The target was a bacterial Peptidase M15A C-terminal domain-containing protein.

Target sequence: MNLSTHFSFEELTLSDTAVRAGIDNTPPGQLMPNLVRLAAGLELVRAALGNKPIHVTSGFRSARLNQMLGGSKHSMHTRGLAADILCPQFGTPLEVCEQIARSGLAFDQVIHEFGRWCHVGFAEEGQERRNELLTIRSAASGYELGLRTI

Starting binder: RELTPEERQEVVDKYTKEHDAWLILDSLGYEYLKEEYEDKKFYFEAYDKDGEYRKIIVDKDLNIEVL

Predicted complex (target, then binder):
């Protein structure tokens, strides 16, 4: 089921990790508006990246999947409001983060994670956007303010 | 050339598995050095949480073997 022109429900919810672990990664129905909002936000990101193909490396995560992957229990992924992405035809993960940050599109959070991908999150309808820009080098070192080289 | 549905799925599989593999390894305290991908397996080199150099294989089913 397509949620937007370029992003499907399956792409934003499918996890081989969940399948292997016997974890149901089906989002609760109440999160469907969030997934629609995520897809719409990713369309804006795609446009900001010159309409280059975006690879979603992680989308929605159930609480069990998120815990298994070492994610924060307050992760926006568990609310269907964040995706980890790559856009190799545009640039590096940091360059993707920086383009989103300067594009003027409405986001809640952009994180340069581990030097490996861009995490982008969107505010739930009715919530004020934080416009957070962060870097995490490792789980042990934690979050730093700003988009930084690793 | 246009990728077949199978080829497109292989690209998606690689990126999503790589993402999850490294997220798990990072949560266990590994510090990345380099990575190779061959025959649907990831070959990581990293320092473990004690600072020891390790080679790690993550297979197509996300089974993790530390050498």
């Amino acid at each position: 089921m397509n949620l937007s022109t370029h992003f499907s429900f399956e792409e934003l919810t499918l996890s081989d990790t969940a399948v292997r672990a016997g974890i149901d990664n089906t989002p609760p129905g109440q999160l469907m508006p969030n997934l629609v909002r995520l897809a719409a936000g990713l369309e804006l990101v795609r446009a900001a990246l010159g309409n280059k193909p975006i690879h979603v490396t992680s989308g929605f995560r159930s609480a069990r999947l998120n815990q298994m992957l070492g994610g924060s229990k307050h992760s926006m992924h568990t609310r269907g409001l964040a995706a980890d992405i790559l856009c190799p035809q545009f640039g590096t993960p940091l360059e993707v983060c920086e383009q989103i940050a300067r594009s003027g599109l409405a986001f809640d959070q952009v994180i340069h994670e581990f030097g490996r991908w861009c995490h982008v999150g969107f505010a739930e309808e009715g919530q004020e956007r934080r416009n957070e820009l962060l870097t995490i080098r490792s789980a042990a070192s934690g979050y730093e303010l700003g988009l930084r080289t690793i | 050339r246009e990728l077949t549905p199978e080829e497109r799925q292989e690209v998606v599989d690689k990126y999503t598995k790589e993402h999850d593999a490294w997220l798990i390894l990072d949560s266990l305290g590994y510090e990345y050095l380099k990575e190779e991908y061959e025959d649907k397996k990831f070959y990581f080199e990293a320092y473990d949480k004690d600072g020891e150099y390790r080679k790690i294989i993550v297979d197509k089913d996300l089974n993790i073997e530390v050498l």

All structures and effects on binding described here were computed, not measured.

## Mutant 1: H19R + D26E

In the starting binder, the first parent, H19 on the first helix lay against target T57, S58 and W117 and hydrogen-bonded to target D84. Binder D26 touched target F114 and S138 and hydrogen-bonded to the backbone of A139.

The takeaway for H19R + D26E was that predicted binding deteriorated sharply. The mutant could not be placed reliably on the target. Arginine may have been too long for the histidine's site, though D26E could have contributed.

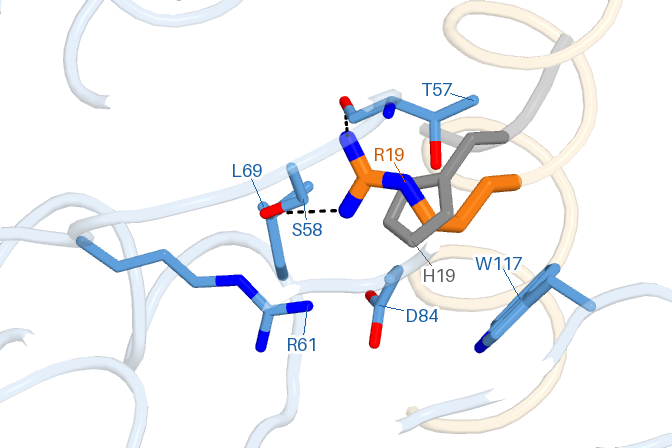
H19R with target T57, S58, D84 and W117, showing the old side chain in gray, the new one in orange and target residues in blue. Here and below, any dashes link polar atoms that lie close in one sampled model; a bond that most other predictions lack is treated as absent in the text.

## Mutant 2: D20F

Binder D20 hydrogen-bonded to target T17 and rested against L69.

Once D20F was introduced, the predicted interaction weakened. The ring reached target L14, L65 and L69 but could not hydrogen-bond to T17, and binder D61 lost its backbone hydrogen bond to target R20. The added hydrophobic contact apparently did not repay these losses.

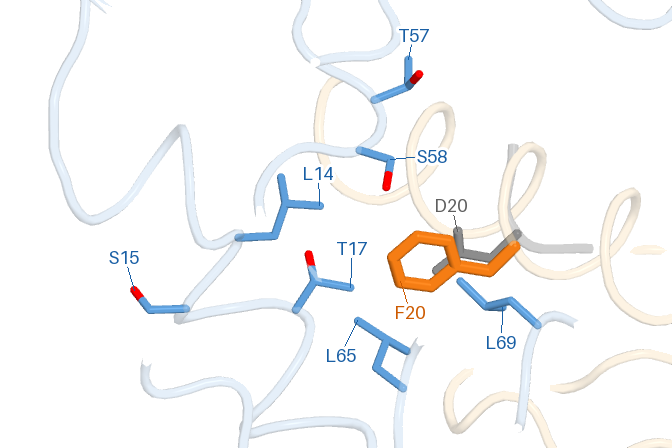
D20F with target L14, T17, L65 and L69.

## Mutant 3: Y15L + E35T

Y15, on the binder's helix, lay against target H55 and L86, while E35, on its first strand, formed a salt bridge with target R116.

Y15L + E35T was likely a wash for predicted binding, and the parent was kept. Leucine retained both of the tyrosine's partners, whereas threonine only grazed R116. Neither the aromatic ring nor this salt bridge seemed essential, although opposing effects could have cancelled.

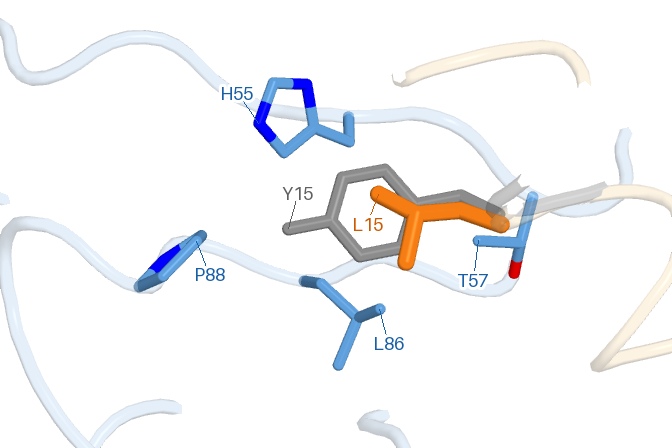
Y15L with target H55, T57, L86 and P88.

## Mutant 4: K17R + W22K

On the binder's helix, K17 made only glancing contact with target D16, while W22 leaned on target F114 and R116.

For K17R + W22K, the takeaway was a steep fall in predicted binding, with no dependable bound arrangement. K17R preserved a charge, so W22K was the likelier cause: it replaced a broad ring with a positive side chain beside the target's positive R116.

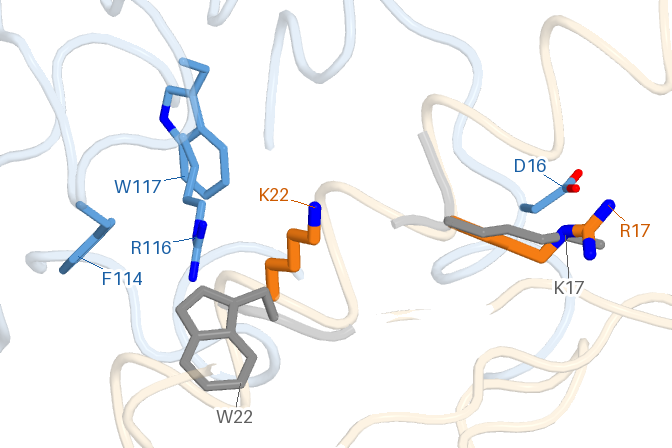
K17R + W22K with target D16, F114, R116 and W117.

## Mutant 5: D20G + Y32L

Binder D20 contacted target T17 and L69, and Y32, on the binder's first strand, just brushed target R116.

Once D20G + Y32L was introduced, the modelled interaction weakened greatly, and the binder's position became uncertain. Glycine has no side chain to bond with T17 and tends to destabilize helices. Either effect could explain the result, but Y32L was not tested separately.

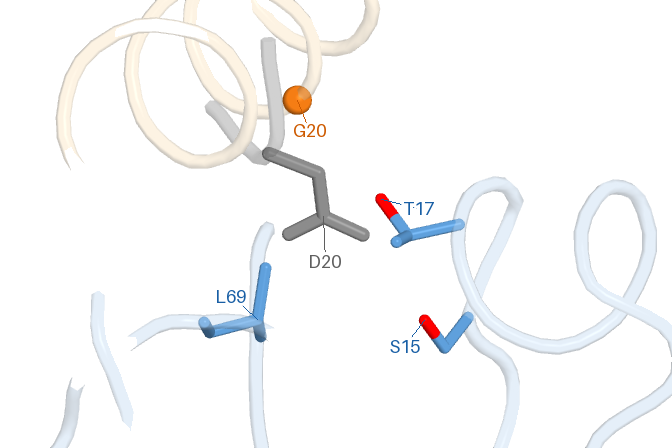
D20G with target S15, T17 and L69.

## Mutant 6: V12F + K14R

Neither V12 nor K14, both on the binder's helix, touched the target consistently.

V12F + K14R was likely an improvement in predicted binding, and this mutant became the parent. F12 reached target E11, and neighboring binder V11 settled against target H55. R14 still had no regular partner, which suggested, without proving, that the gain came from the larger phenylalanine spanning a gap that valine could not.

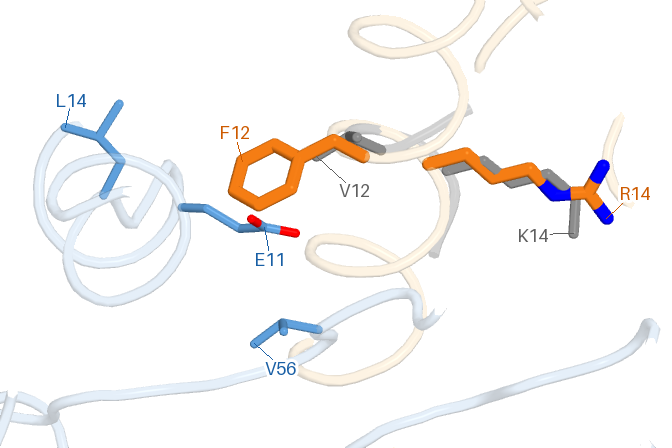
V12F + K14R with target E11, L14 and V56.

## Mutant 7: T16Y

T16, midway along the binder's helix, sat against target T57.

The takeaway for T16Y was that computed binding deteriorated badly. Tyrosine kept T57, touched target S15 and D16, and hydrogen-bonded to the backbone of L14 and D16. However, binder F12 moved from target E11 to H55, and binder V11 and K17 lost their packing. The large ring probably disturbed the fit of the helix, a cost that its own new contacts concealed.

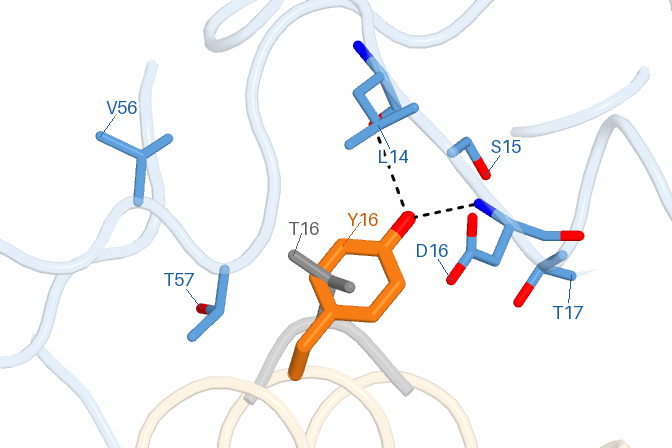
T16Y with target L14, S15, D16 and T57.

## Mutant 8: R8F

R8, early in the binder's helix, had no lasting contact with the target.

Once R8F was introduced, the predicted interaction persisted essentially unaltered, and the parent stayed. The phenylalanine only skimmed target E11. This position presumably lay too far from the surface for a ring to bury much area.

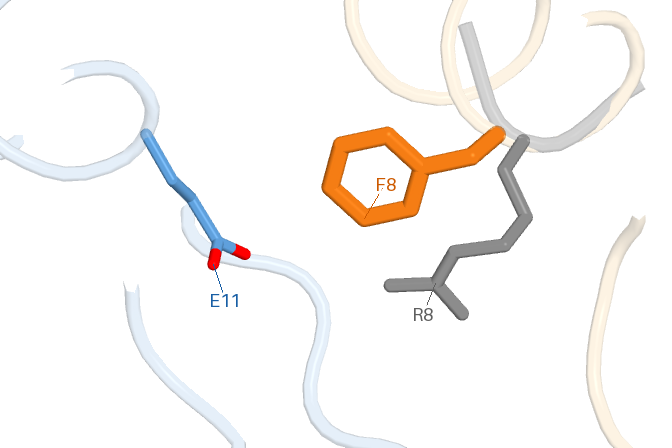
R8F with target E11.

## Mutant 9: L23F + N63D

L23, on the binder's helix, nestled among target L69, F114 and W117. N63, on its fourth strand, hydrogen-bonded to target R20.

L23F + N63D was likely a setback for predicted binding. Phenylalanine kept the leucine's partners and added target R61, G70 and G71, while aspartate formed a salt bridge with R20. These favorable-looking contacts did not explain the decline, and neither substitution could be singled out.

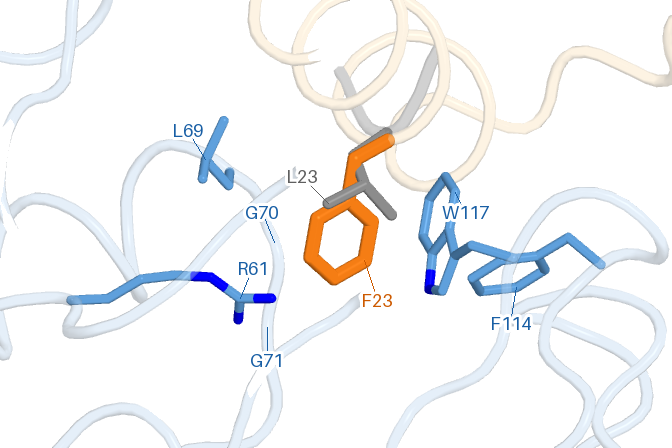
L23F with target R61, L69, G70, G71, F114 and W117.

## Mutant 10: W22V + L23W

Binder W22 and L23 shared target F114 and W117, with W22 also touching target R116 and L23 touching L69.

For W22V + L23W, the takeaway was that predicted binding held steady, so the parent was retained. Valine kept the same partners, the new tryptophan extended to target G70 and G71, and binder Y32 gained a hydrogen bond to R116. The patch seemed to accept different hydrophobic shapes, perhaps because growth at one position offset shrinkage at the other.

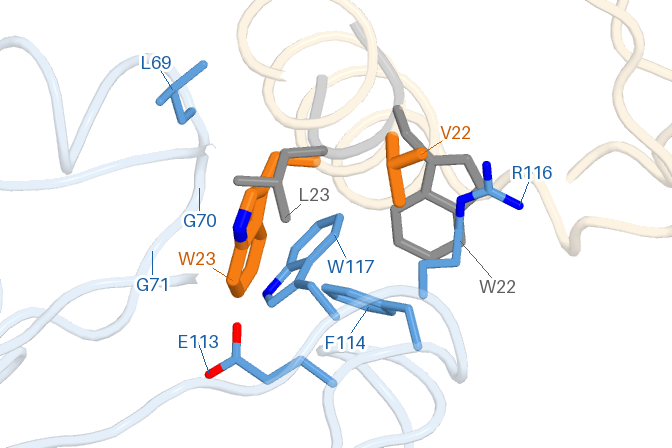
W22V + L23W with target L69, G70, G71, F114, R116 and W117.

## Mutant 11: F12A

The parent's F12 rested on target E11.

Once F12A was introduced, the computed interaction weakened. Alanine made no persistent contact, and binder V11 lost target H55, undoing both contacts gained in mutant 6. Because binder R14 remained, this single substitution showed that the phenylalanine mattered in its own right, probably through its reach.

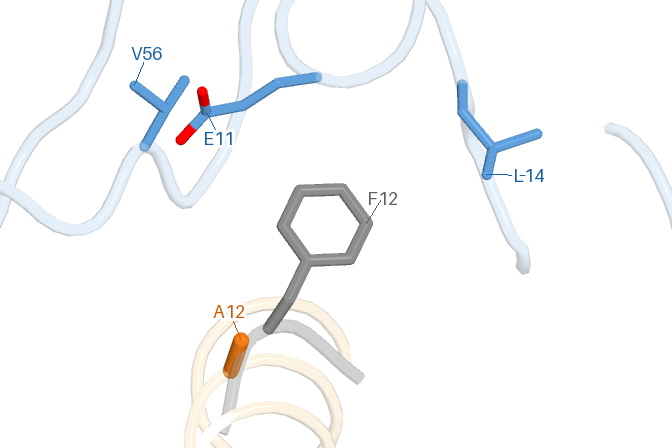
F12A with target E11, L14 and V56.

## Mutant 12: F12M + W22D

Binder F12 touched target E11, while W22, farther along the helix, covered target F114, R116 and W117.

F12M + W22D was likely a major setback for predicted binding. Methionine lay against target H55, which binder V11 no longer touched. Aspartate formed a salt bridge with R116 and kept W117 but lost F114. Although F12M may have shared the blame, this result and the earlier W22K mutant suggested that position 22 needed hydrophobic surface more than a charge of either sign.

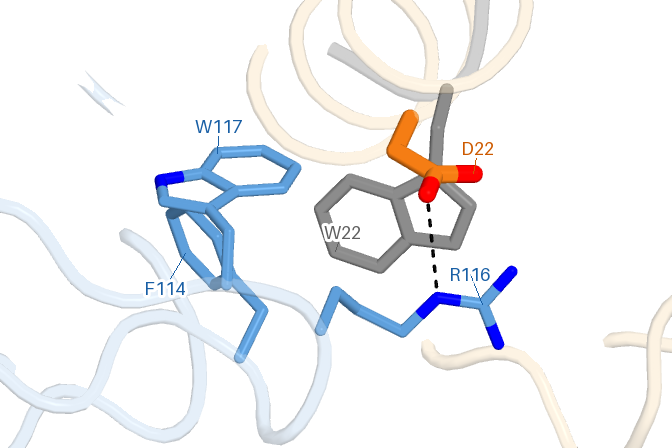
W22D with target F114, R116 and W117.

## Mutant 13: H19Y

Binder H19 fitted among target T57, S58, D84 and W117, with a hydrogen bond to D84.

The takeaway for H19Y was that predicted binding deteriorated severely, and no trustworthy complex emerged. This time the loss belonged to position 19 alone. Tyrosine is also aromatic and can donate a hydrogen bond, but its greater length probably could not reproduce histidine's geometry against D84.

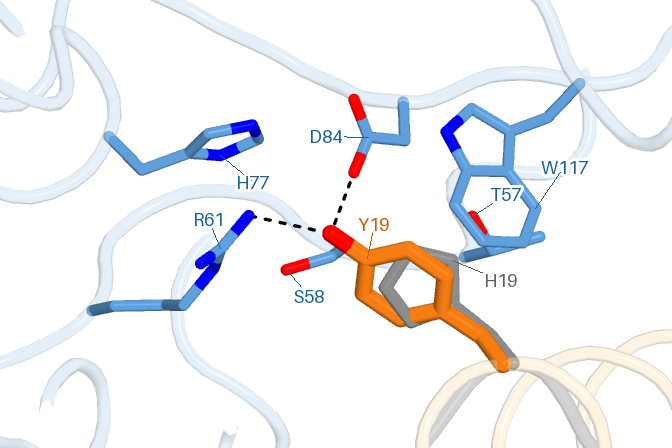
H19Y with target T57, S58, H77, D84 and W117.

## Mutant 14: H19L + L62H

Binder H19 supplied the hydrogen bond to target D84, and L62, on the binder's fourth strand, touched target T17.

Once H19L + L62H was introduced, the predicted interaction weakened drastically, leaving no well-defined placement. Leucine is closer to histidine in size, but its side chain cannot hydrogen-bond. The result was consistent with a need for both compactness and polarity, although L62H clouded the comparison.

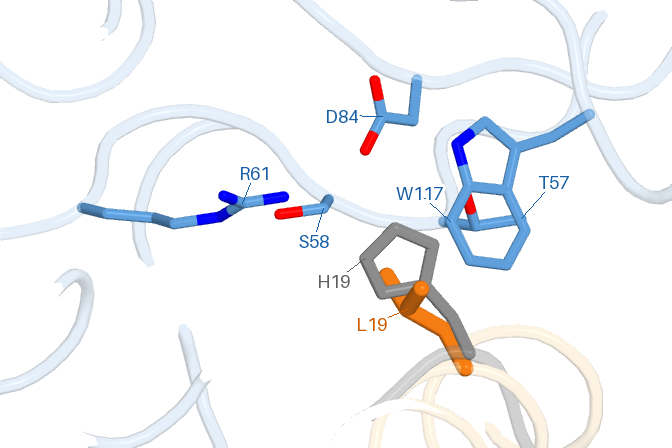
H19L laid onto the parent's pose, with target T57, S58, D84 and W117.

## Mutant 15: F12D + D20S

Binder F12 lay on target E11, and binder D20 touched target T17 and L69, hydrogen-bonding to the former.

F12D + D20S was likely a large setback for modelled binding, and the complex was too uncertain to read contacts from. Aspartate at position 12 removed a useful ring and may have repelled the negative E11. Serine, shorter than aspartate and uncharged, may also have been a poorer partner for T17.

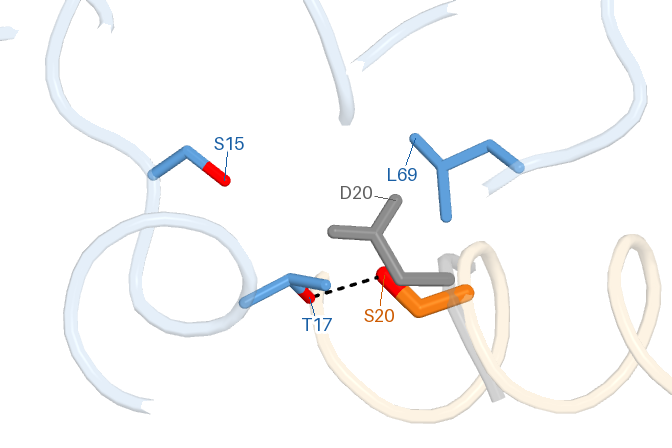
D20S with target S15, T17 and L69.

## Mutant 16: Y15L + D20G

In the parent, Y15 met target H55 and L86, and D20 met target T17 and L69.

For Y15L + D20G, the takeaway was a heavy loss of predicted binding, with no convincing position for the binder. Y15L had been tolerated in mutant 3, whereas both mutants carrying D20G fared very poorly. Glycine was therefore the stronger suspect.

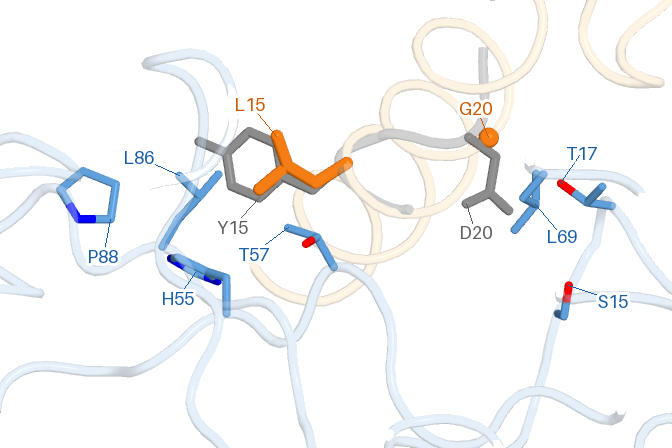
Y15L + D20G laid onto the parent's pose, with target T17, H55, L69 and L86.

## Mutant 17: W22F

Binder W22 lay across target F114, R116 and W117.

Once W22F was introduced, the predicted interaction strengthened, and this mutant became the parent. Phenylalanine touched the same residues, so the contacts alone did not explain the gain. Its smaller ring may have fitted more comfortably while preserving hydrophobic packing against the target's aromatic side chains.

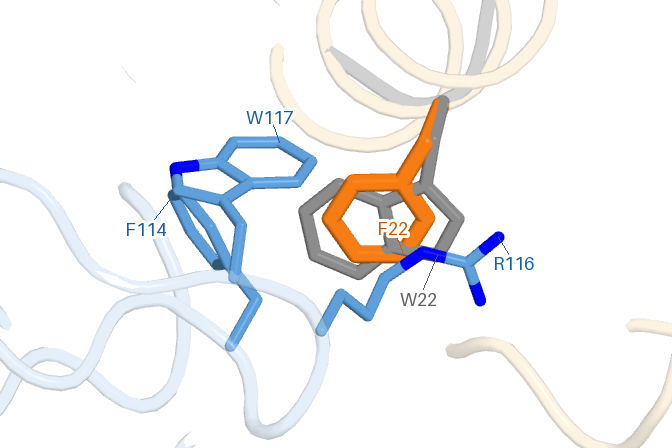
W22F with target F114, R116 and W117.

## Mutant 18: V11Y + E35V

V11, on the binder's helix, touched target H55, and E35, on its first strand, formed a salt bridge with target R116.

V11Y + E35V was likely an improvement in predicted binding, and both substitutions were kept. Tyrosine stayed on H55, while valine scarcely reached R116. Binder E2 gained a salt bridge with target R46, binder L3 met target P53, and binder F12 added target L14. The broader tyrosine may have helped seat the binder's N-terminal end, but its effect was not separated from that of E35V.

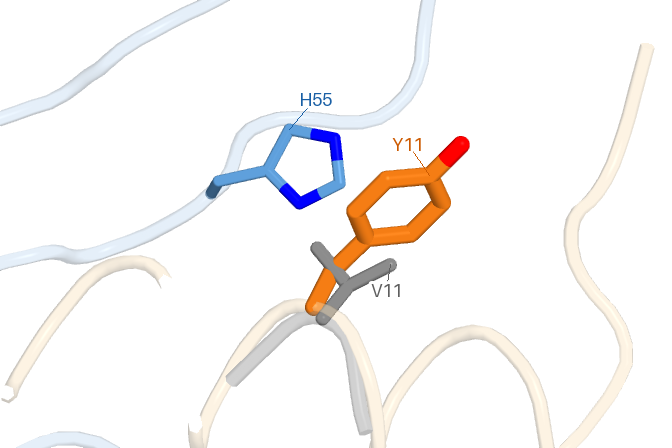
V11Y with target H55.

## The best design and the target's preferences

Mutant 18 was the best design overall. It carried V11Y + V12F + K14R + W22F + E35V and was predicted to bind far better than the starting binder, with a confidently modelled interface.

Final binder: RELTPEERQEYFDRYTKEHDAFLILDSLGYEYLKVEYEDKKFYFEAYDKDGEYRKIIVDKDLNIEVL

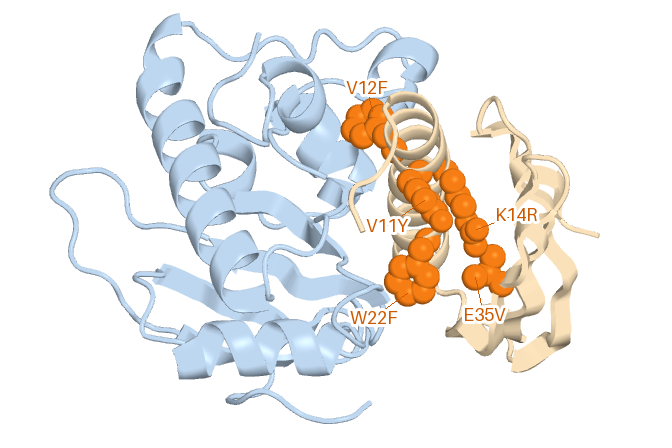
The whole final complex, with the target in pale blue, the binder in pale orange and side chains that differ from the start as orange spheres.

The predictions favored an interface carried by the binder's first helix, with a compact, polar center: histidine at 19 bonded to target D84, aspartate at 20 bonded to target T17, and a small residue such as threonine at 16 against target T57.

On either side, they favored hydrophobic packing. Phenylalanine suited binder position 12, against target E11 and L14, and position 22, against target F114, R116 and W117, with leucine beside it at 23. Tyrosines at binder positions 11 and 15 covered target H55, though leucine appeared acceptable at 15. Outside the helix, the best design kept binder D61 and N63 hydrogen-bonded to target R20. The salt bridge from binder E35 seemed dispensable, perhaps because binder E18 also paired with target R116.

The predictions argued most directly against replacing the binder's H19, placing a bulky ring at 16 or 20, and trimming 12 to alanine. On the less certain evidence of paired substitutions, they also disfavored glycine or serine at 20, a negative charge at 12, and a charge of either sign at 22.